# Fitting a nanobody to a RelE family toxin

How can a binder grip a surface where acidic, basic and greasy side chains lie side by side? The target, a RelE family toxin of a type II toxin-antitoxin system from Lentisphaera, poses this problem across its strands and adjoining loops. A charge that suits one neighbor may repel the next, and any polar group buried at the interface gives up water and needs a new partner.

Target sequence: MSNYKIEFKKSALKEIEKINKTDAKKIMIRIGELASEPRPFNCIKLTNDDKYRVRVGDYRVLYEIIDELLVINVVKIKHRKEVYKQN

Starting nanobody: QVKLEESGGGLVQAGGSLRLSCAASERTASDYVMAWFRQAPGAEREFVAVISASGDRTYYADSVKGRFTISRDNAKVTVYLQMNNLKREDTAVYFCAVIESYSSVTKAESYDYWGQGTQVTVSS

Predicted structure:
């Protein structure tokens, strides 16, 4: 029974600050749930980047799982209208 | 580009201790997972220890667990390796490394930036 620590890239923190308070709260609650279940049924593993993605309303949360450290690193939070893989 | 500079290596008798330091040139390094690897002559680089960006989580190779401690001071953008109860098999060049695009933290191939290394020699 492992409990992962949630960490954020500084850029992801800046992204969440720009999101309205109602949506940001929903996003933060869902991110917090990853601590006890880092690979929920509805997550998508992005095989080329070794990253995971979950949806929260109109947003997508991109994160990494570092099992050796029991760490989840939140990398990016984007509205679904934005293209995640530009470039 | 992150430059990494290791220091603190040297010659030590078996059972002794050394403390390695790895200073990073850019504050952005404090946002990344960092690790120590080592390479004995004629061998592949081998994982030693890794630490989360915050410093709160660590993971060790079985061969060093209980004897080595990885830590970091993000204010100084520096990672340390405290090596206690050193053995002859710990003799190697020790490298610190930074991973930006995480894949697997125990594999050298996952790491993006490397220091030049510092020699640790354990005499019997």
């Amino acid at each position: 029974m492992s409990n992962y620590k949630i960490e954020f890239k500084k850029s992801a923190l800046k992204e969440i600050e720009k999101i309205n308070k109602t949506d940001a709260k929903k996003i933060m609650i869902r991110i917090g749930e990853l601590a006890s279940e880092p690979r929920p049924f509805n997550c998508i593993k992005l095989t080329n980047d070794d990253k995971y993605r979950v949806r929260v309303g109109d947003y997508r949360v991109l994160y990494e799982i570092i099992d050796e450290l029991l760490v989840i690193n939140v990398v990016k939070i984007k509205h679904r209208k934005e293209v995640y893989k530009q470039n | 580009q992150v430059k990494l500079e290791e220091s603190g290596g040297g010659l030590v008798q078996a059972g002794g201790s050394l403390r390695l330091s790895c200073a990073a040139s850019e504050r952005t390094a404090s946002d990344y997972v960092m690790a120590w690897f080592r390479q004995a002559p004629g061998a592949e680089r081998e994982f030693v220890a890794v630490i989360s960006a915050s410093g709160d989580r660590t993971y060790y190779a079985d061969s060093v667990k209980g004897r080595f401690t990885i830590s970091r001071d993000n204010a100084k953008v520096t990672v340390y390796l405290q090596m206690n109860n050193l053995k002859r098999e710990d003799t190697a060049v020790y490298f610190c490394a930074v991973i930006e695009s995480y894949s697997s933290v125990t594999k050298a191939e996952s790491y993006d930036y490397w220091g030049q290394g510092t020699q640790v020699t354990v005499s019997s």

Every structure here, and every gain, loss or lack of change in binding, is a computational estimate, not a measurement. Numbering is sequential along each chain, with no antibody scheme. All mutations are in the binder, and target residues are marked as such. Each trial is compared with the parent sequence, the best design up to that point.

## CDR2 and the target's strands

What follows from Arg57 to Leu, Tyr59 to Phe and Ser103 to Gly? Arg57 hydrogen-bonds to the backbone of target Leu69 and Leu70 and rests on target Leu69 and Val71. Tyr59 lies against target Glu68, and Ser103 grazes target Asp50.

Predicted binding is far weaker, and no reliable pose emerges. Leucine cannot make arginine's side-chain hydrogen bonds, a plausible cause, though the three mutations are not separated.

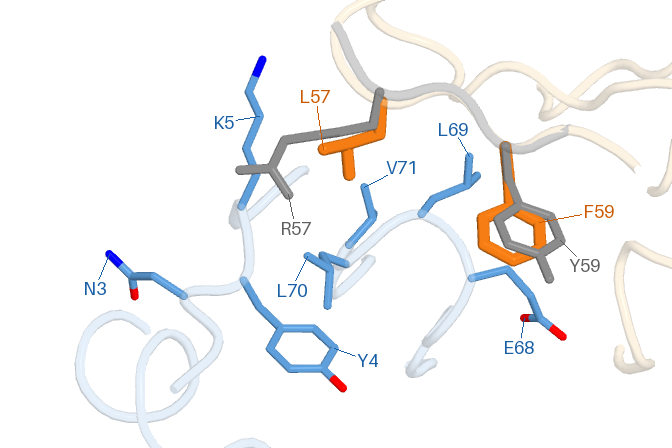
Arg57 to Leu and Tyr59 to Phe, overlaid on the parent's pose near target Glu68, Leu69 and Val71, with old side chains gray, new ones orange and target residues blue. The close-ups each come from a single predicted structure, whose polar contacts are dashed; the text follows the consensus of the predictions, so the two can differ.

How does the starting design respond to Thr58 to Tyr and Ser101 to Arg? Thr58 only brushes target Glu68 and Leu69, and Ser101 target Glu64.

Predicted binding is about the same, so the parent sequence stays. Tyr58 skims target Leu69, and Arg101 skims target Lys51 and Glu64. Apparently neither larger side chain finds a firm partner.

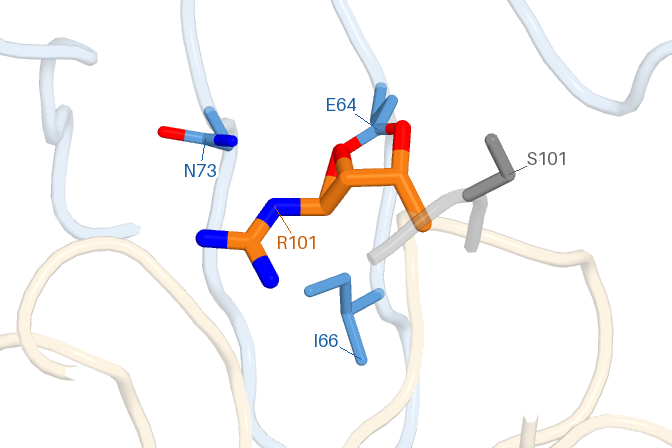
Ser101 to Arg, with target Glu64, Ile66 and Asn73.

Ser54 hydrogen-bonds to target Lys5 and Glu7. What does Ser54 to Glu do between these opposite charges?

The variant is predicted to bind more tightly and becomes the parent sequence. Glu54 forms a salt bridge with target Lys5 and packs against target Glu7. The longer side chain's contacts seem to outweigh the repulsion, although both Glu54 and binder Asp56 now sit near that acidic residue.

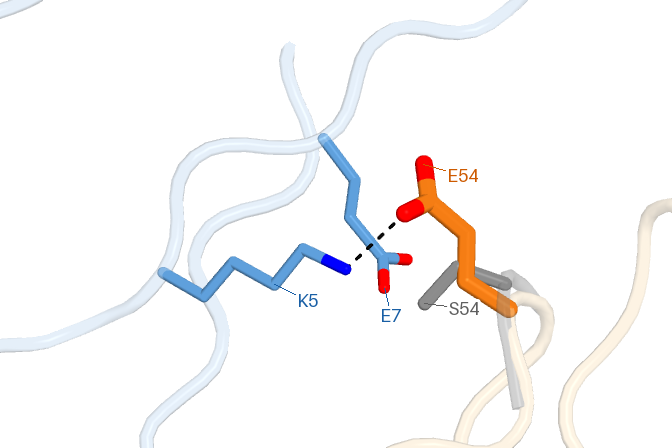
Ser54 to Glu, beside target Lys5 and Glu7.

## Around target Glu7

What comes of Asp56 to Thr together with Tyr102 to Pro? Asp56 pairs with target Lys5 but lies close to target Glu7. Tyr102 covers target Glu64, Ile66 and Asn73, and its backbone hydrogen-bonds to that Glu64.

Predicted binding is stronger, and both mutations are carried forward. Thr56 packs on target Lys5 and Glu7 and bonds to the glutamate through side chain and backbone. Pro102 still rests on target Glu64 and Ile66, without the hydrogen bond. Binder Glu54 and Asp31 lose their salt bridges, while Ser30 and Asp31 gain hydrogen bonds to target Lys10. Replacing repulsion with hydrogen bonding may explain the gain, but proline's stiffening of CDR3 could also contribute.

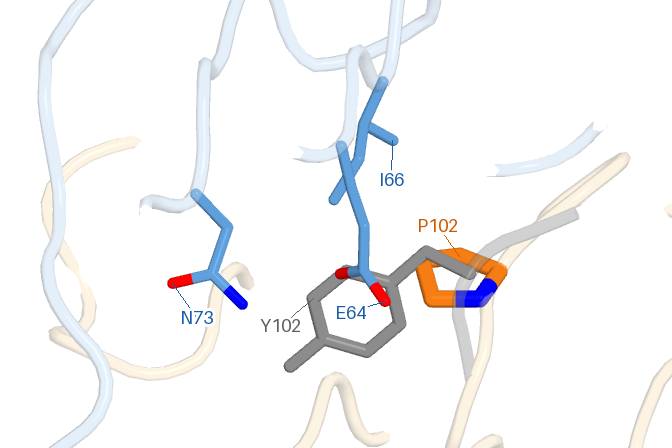
Tyr102 to Pro, against target Glu64, Ile66 and Asn73.

With Thr56 bonded to target Glu7 and Ser103 barely reaching target Asp50, what is the effect of Thr56 to Arg and Ser103 to Asn?

This pair is predicted to bind much more weakly, with no dependable pose. Arginine might complement target Glu7, but it is bulky and would also approach target Lys5. That could disrupt the fit, although Asn103 may share responsibility.

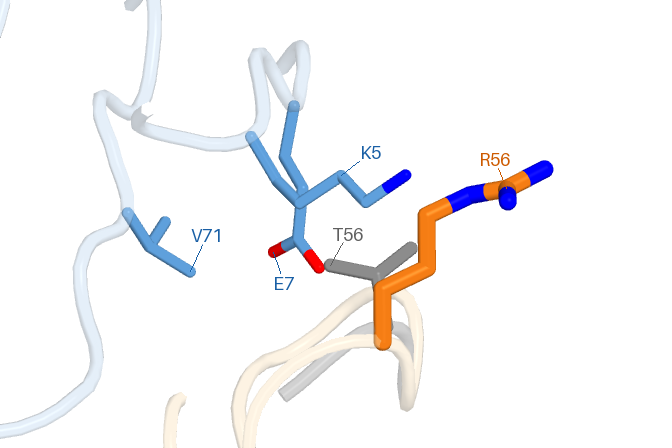
Thr56 to Arg, superimposed on the parent's pose near target Lys5, Glu7 and Val71.

Ser52 also hydrogen-bonds to target Glu7. How does Ser52 to Arg fare alone?

Predicted binding falls sharply. Arg52 does form a salt bridge with target Glu7, and it packs on target Ile66 and Leu69. However, binder Ser30 and Asp31 lose their hydrogen bonds to target Lys10, and Val33 leaves target Leu69. The likely lesson is that an oversized side chain can find partners while displacing its neighbors.

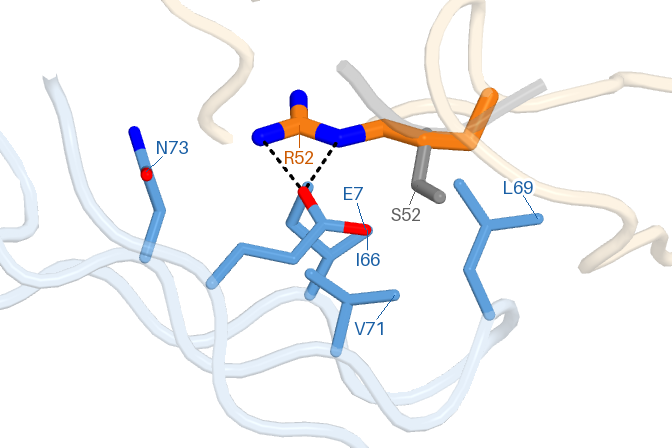
Ser52 to Arg, among target Glu7, Ile66 and Leu69.

Does Ile51 to Val matter, given that Ile51 hardly touches target Leu69?

Predicted binding is essentially unchanged, and Ile51 is retained. Valine makes the same faint contact, and its similar branched, nonpolar shape probably fills the same role.

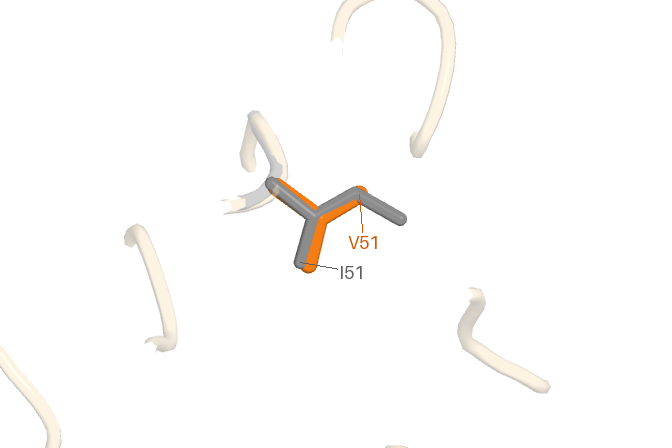
Ile51 to Val, with no target residue near enough to be drawn.

## Where CDR2 and CDR3 meet the target

What happens with Arg57 to Lys, Ser101 to Glu and Thr106 to Ser? In this parent sequence, Arg57 bonds to the backbone of target Asn3 and Leu69 and lies across target Lys5 and Leu69 through Val71. Ser101 hydrogen-bonds to target Lys51, and Thr106 brushes target Glu68.

Predicted binding is far weaker, and the complex cannot be modelled with confidence. Lysine keeps the charge but lacks arginine's flat, forked hydrogen-bonding group. As with Leu57, this suggests that Arg57 matters, although other mutations accompany both replacements.

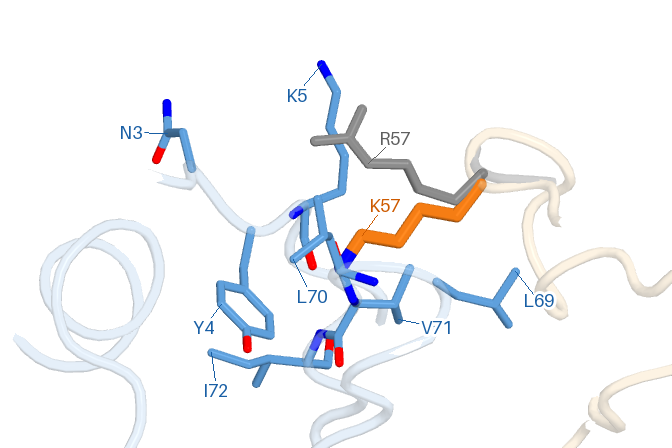
Arg57 to Lys, placed on the parent's pose beside target Asn3, Lys5, Leu69 and Val71.

What about Tyr59 to Lys, Glu100 to Asp and Ser103 to Ile? All make only glancing contacts: Tyr59 with target Glu68 and Leu69, Glu100 with target Lys9 and Glu64, and Ser103 with target Asp50.

The combination is predicted to bind more weakly. Lys59 and Asp100 remain peripheral, while Ile103 packs on target Asp50. Binder Val105 and Thr106 gain hydrogen bonds to target Glu68, and Val105 reaches target Leu69. But Val105 leaves target Ile66 and binder Val50 leaves target Leu69, and this lost nonpolar packing may outweigh the gains.

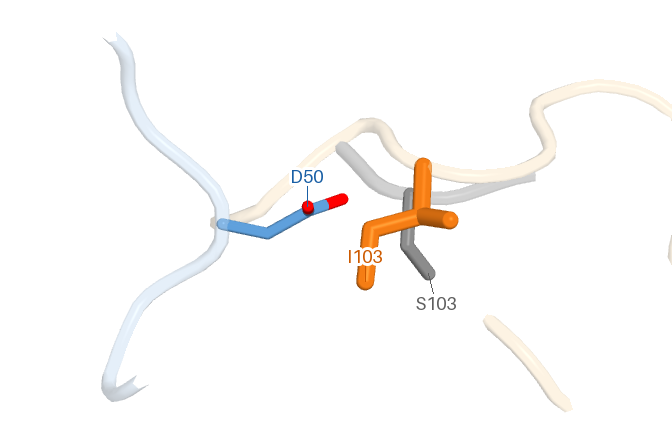
Ser103 to Ile, next to target Asp50.

Val50 rests on target Leu69, Ser52 bonds to target Glu7, and Val105 lies against target Ile66 and Glu68. What results from Val50 to Ala, Ser52 to Ile and Val105 to Leu?

Predicted binding drops steeply, leaving no trustworthy pose. The individual effects are unknown, but Ile52, like Arg52, replaces a small hydroxyl-bearing residue with bulk, which fits the idea that room there is limited.

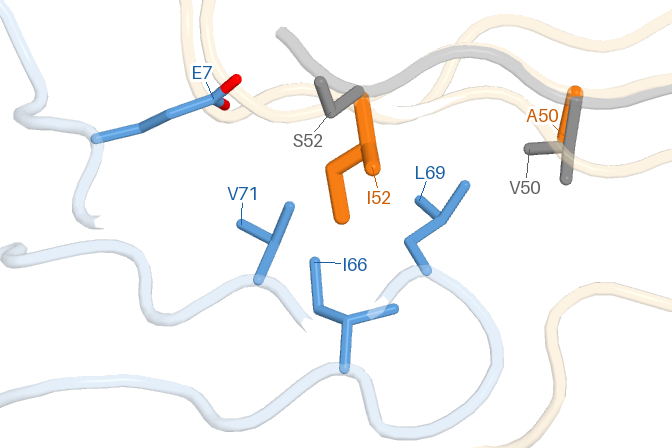
Ser52 to Ile and Val50 to Ala, overlaid on the parent's pose near target Glu7, Ile66 and Leu69.

## Beside target Glu7 and Phe8

Glu54 now packs on target Glu7 despite their like charges, bonds to it through its own backbone, and hydrogen-bonds to the backbone of target Phe8. What does Glu54 to Phe change?

Predicted binding holds about level, and Glu54 stays. Phe54 keeps the backbone bond and packs on target Glu7 and Phe8, while binder Ser104 gains a hydrogen bond to target Glu68. Added packing and relief from repulsion may offset the lost bond to target Phe8. A negative charge appears unnecessary here.

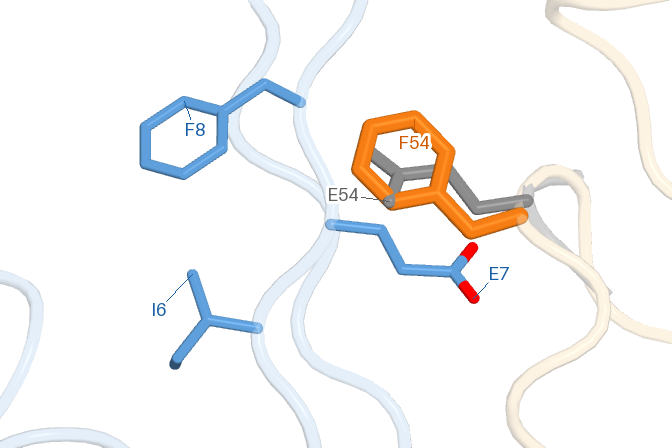
Glu54 to Phe, alongside target Ile6, Glu7 and Phe8.

And how do Val33 to Ile and Glu54 to Ser fare, with Val33 resting on target Leu69 and Glu54 against target Glu7 and Phe8?

Predicted binding is weaker. Ile33 touches target Ile66 as well as Leu69, and Ser54 hydrogen-bonds to target Glu7, but binder Ala53 and Thr56 lose their bonds to that glutamate. A larger residue at 54 may support this network, consistent with the Glu and Phe results, though Ile33 could also disturb it.

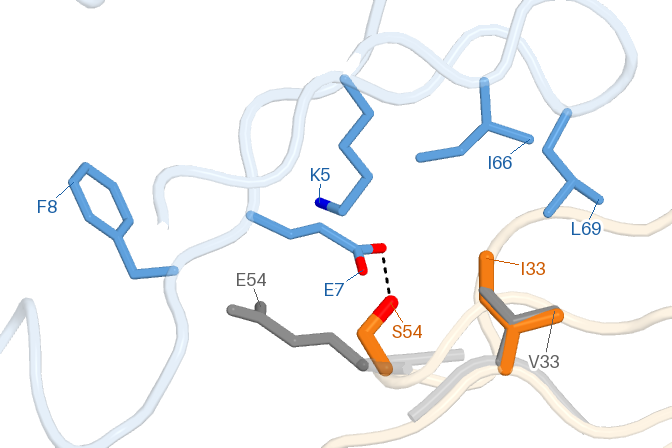
Glu54 to Ser and Val33 to Ile, with target Glu7, Phe8, Ile66 and Leu69.

## The loop at target Glu68 and Leu69

Thr58 and Tyr59 both skim target Leu69, and Tyr59 also skims target Glu68. What is the effect of Thr58 to Leu with Tyr59 to Phe?

The variant is predicted to bind more weakly. Both new residues barely meet target Leu69. Binder Ser104, Val105 and Thr106 gain hydrogen bonds to target Glu68, but Pro102 loses its packing on target Glu64, and Val105 its packing on target Ile66. Again, new polar contacts seem not to repay lost packing.

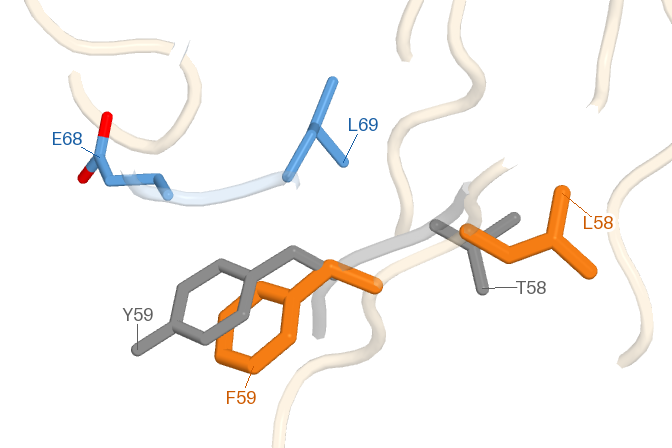
Tyr59 to Phe and Thr58 to Leu, near target Glu68 and Leu69.

What follows from Tyr32 to Gln, Tyr59 to Ala and Ser103 to Thr? Tyr32 grazes target Lys9, Tyr59 the target loop, and Ser103 target Asp50.

Predicted binding is stronger, and all three enter the parent sequence. Gln32 has no persistent target contact, Ala59 stays marginal, and Thr103 packs on target Asp50. Binder Asp31 gains a backbone bond to target Lys9, while Val33 leaves target Leu69. Val105 and Thr106 bond to target Glu68, this time with Val105 still on target Ile66. That combination may explain the gain, but no single mutation can be credited.

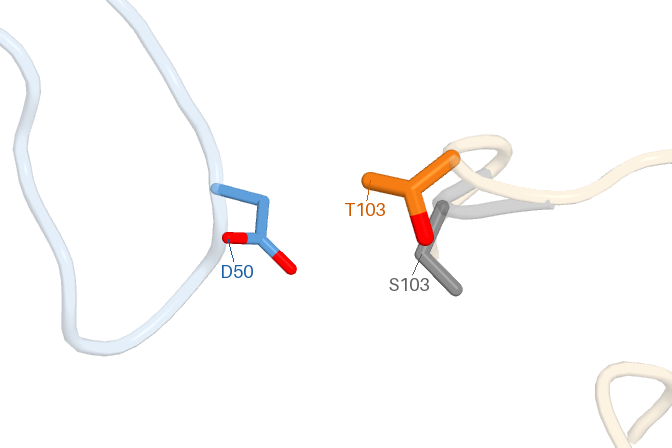
Ser103 to Thr, beside target Asp50.

Ala59 brushes target Glu68 and Leu69, while Val105 packs on both and on target Ile66. What do Ala59 to Gly and Val105 to Ala do?

The trimmed design is predicted to bind more weakly. Gly59 barely reaches target Leu69, and Ala105 keeps its backbone bond to target Glu68 but none of the packing. That loss is the likeliest cause, though glycine's flexibility may add to it.

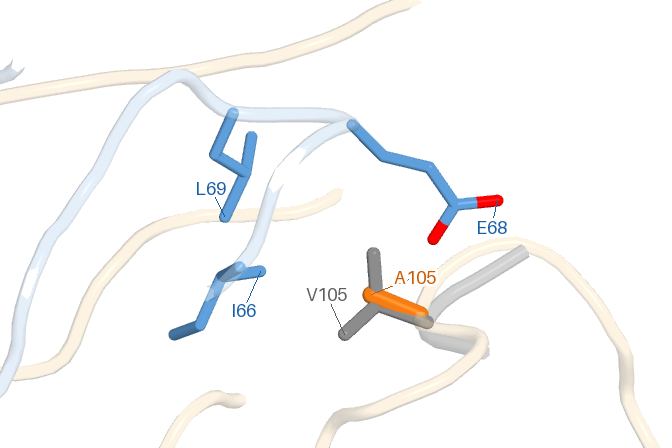
Val105 to Ala, facing target Ile66, Glu68 and Leu69.

How does Ile51 to His fare, at a position that only grazes target Leu69?

Predicted binding is much weaker. His51 keeps the faint contact, but binder Ala53 loses its backbone bond to target Glu7, and Glu54 its bond to target Phe8. Since valine is tolerated, a branched nonpolar residue here probably supports the shape of CDR2 in a way that a polar ring cannot.

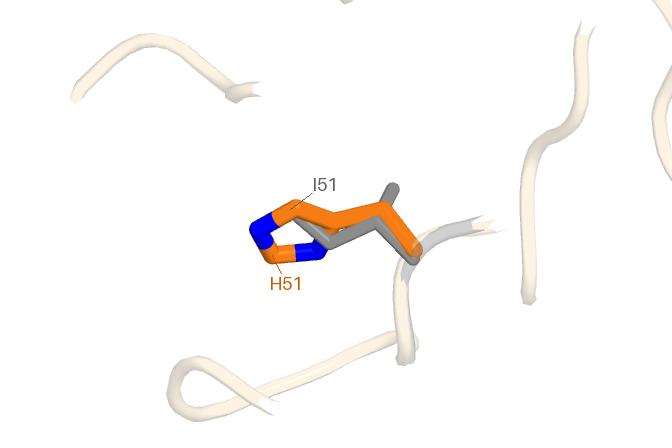
Ile51 to His, with no target residue close enough to appear.

## The whole interface

The best design carries Tyr32 to Gln, Ser54 to Glu, Asp56 to Thr, Tyr59 to Ala, Tyr102 to Pro and Ser103 to Thr. It is predicted to bind far more tightly than the starting nanobody, with a confidently modelled interface.

Its sequence: QVKLEESGGGLVQAGGSLRLSCAASERTASDQVMAWFRQAPGAEREFVAVISAEGTRTAYADSVKGRFTISRDNAKVTVYLQMNNLKREDTAVYFCAVIESPTSVTKAESYDYWGQGTQVTVSS

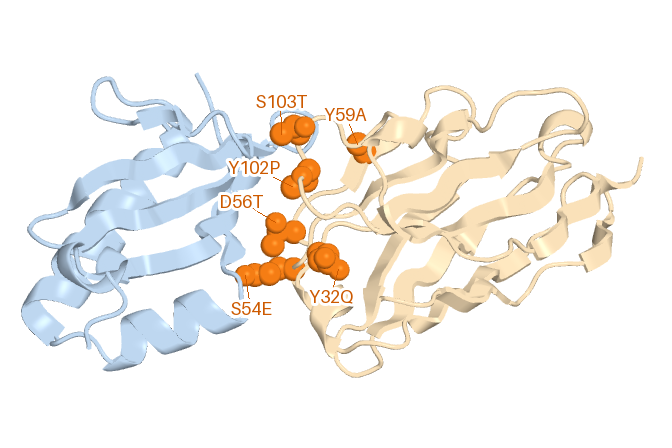
The final complex, with the target pale blue, the binder pale orange and side chains that differ from the start as orange spheres.

The predictions favor surrounding target Glu7 with hydrogen bonds from small hydroxyl side chains at binder positions 52 and 56 and from the CDR2 backbone. Position 54 suits a larger residue that packs, whether Glu or Phe, and position 51 suits Ile or Val. Arg57 appears worth keeping for its bonds to the target backbone, as do Ser30 and Asp31 at target Lys9 and Lys10.

Target Ile66 and Leu69 are best met by compact nonpolar side chains, here binder Val50, Pro102 and Val105. Binder Thr103 rests on target Asp50, and Thr106 bonds to target Glu68. The predictions argue against bulk at 52, histidine at 51 and, less directly, arginine at 56 or alanine at 105. They also disfavor gaining a salt bridge or hydrogen bond at the cost of the surrounding fit.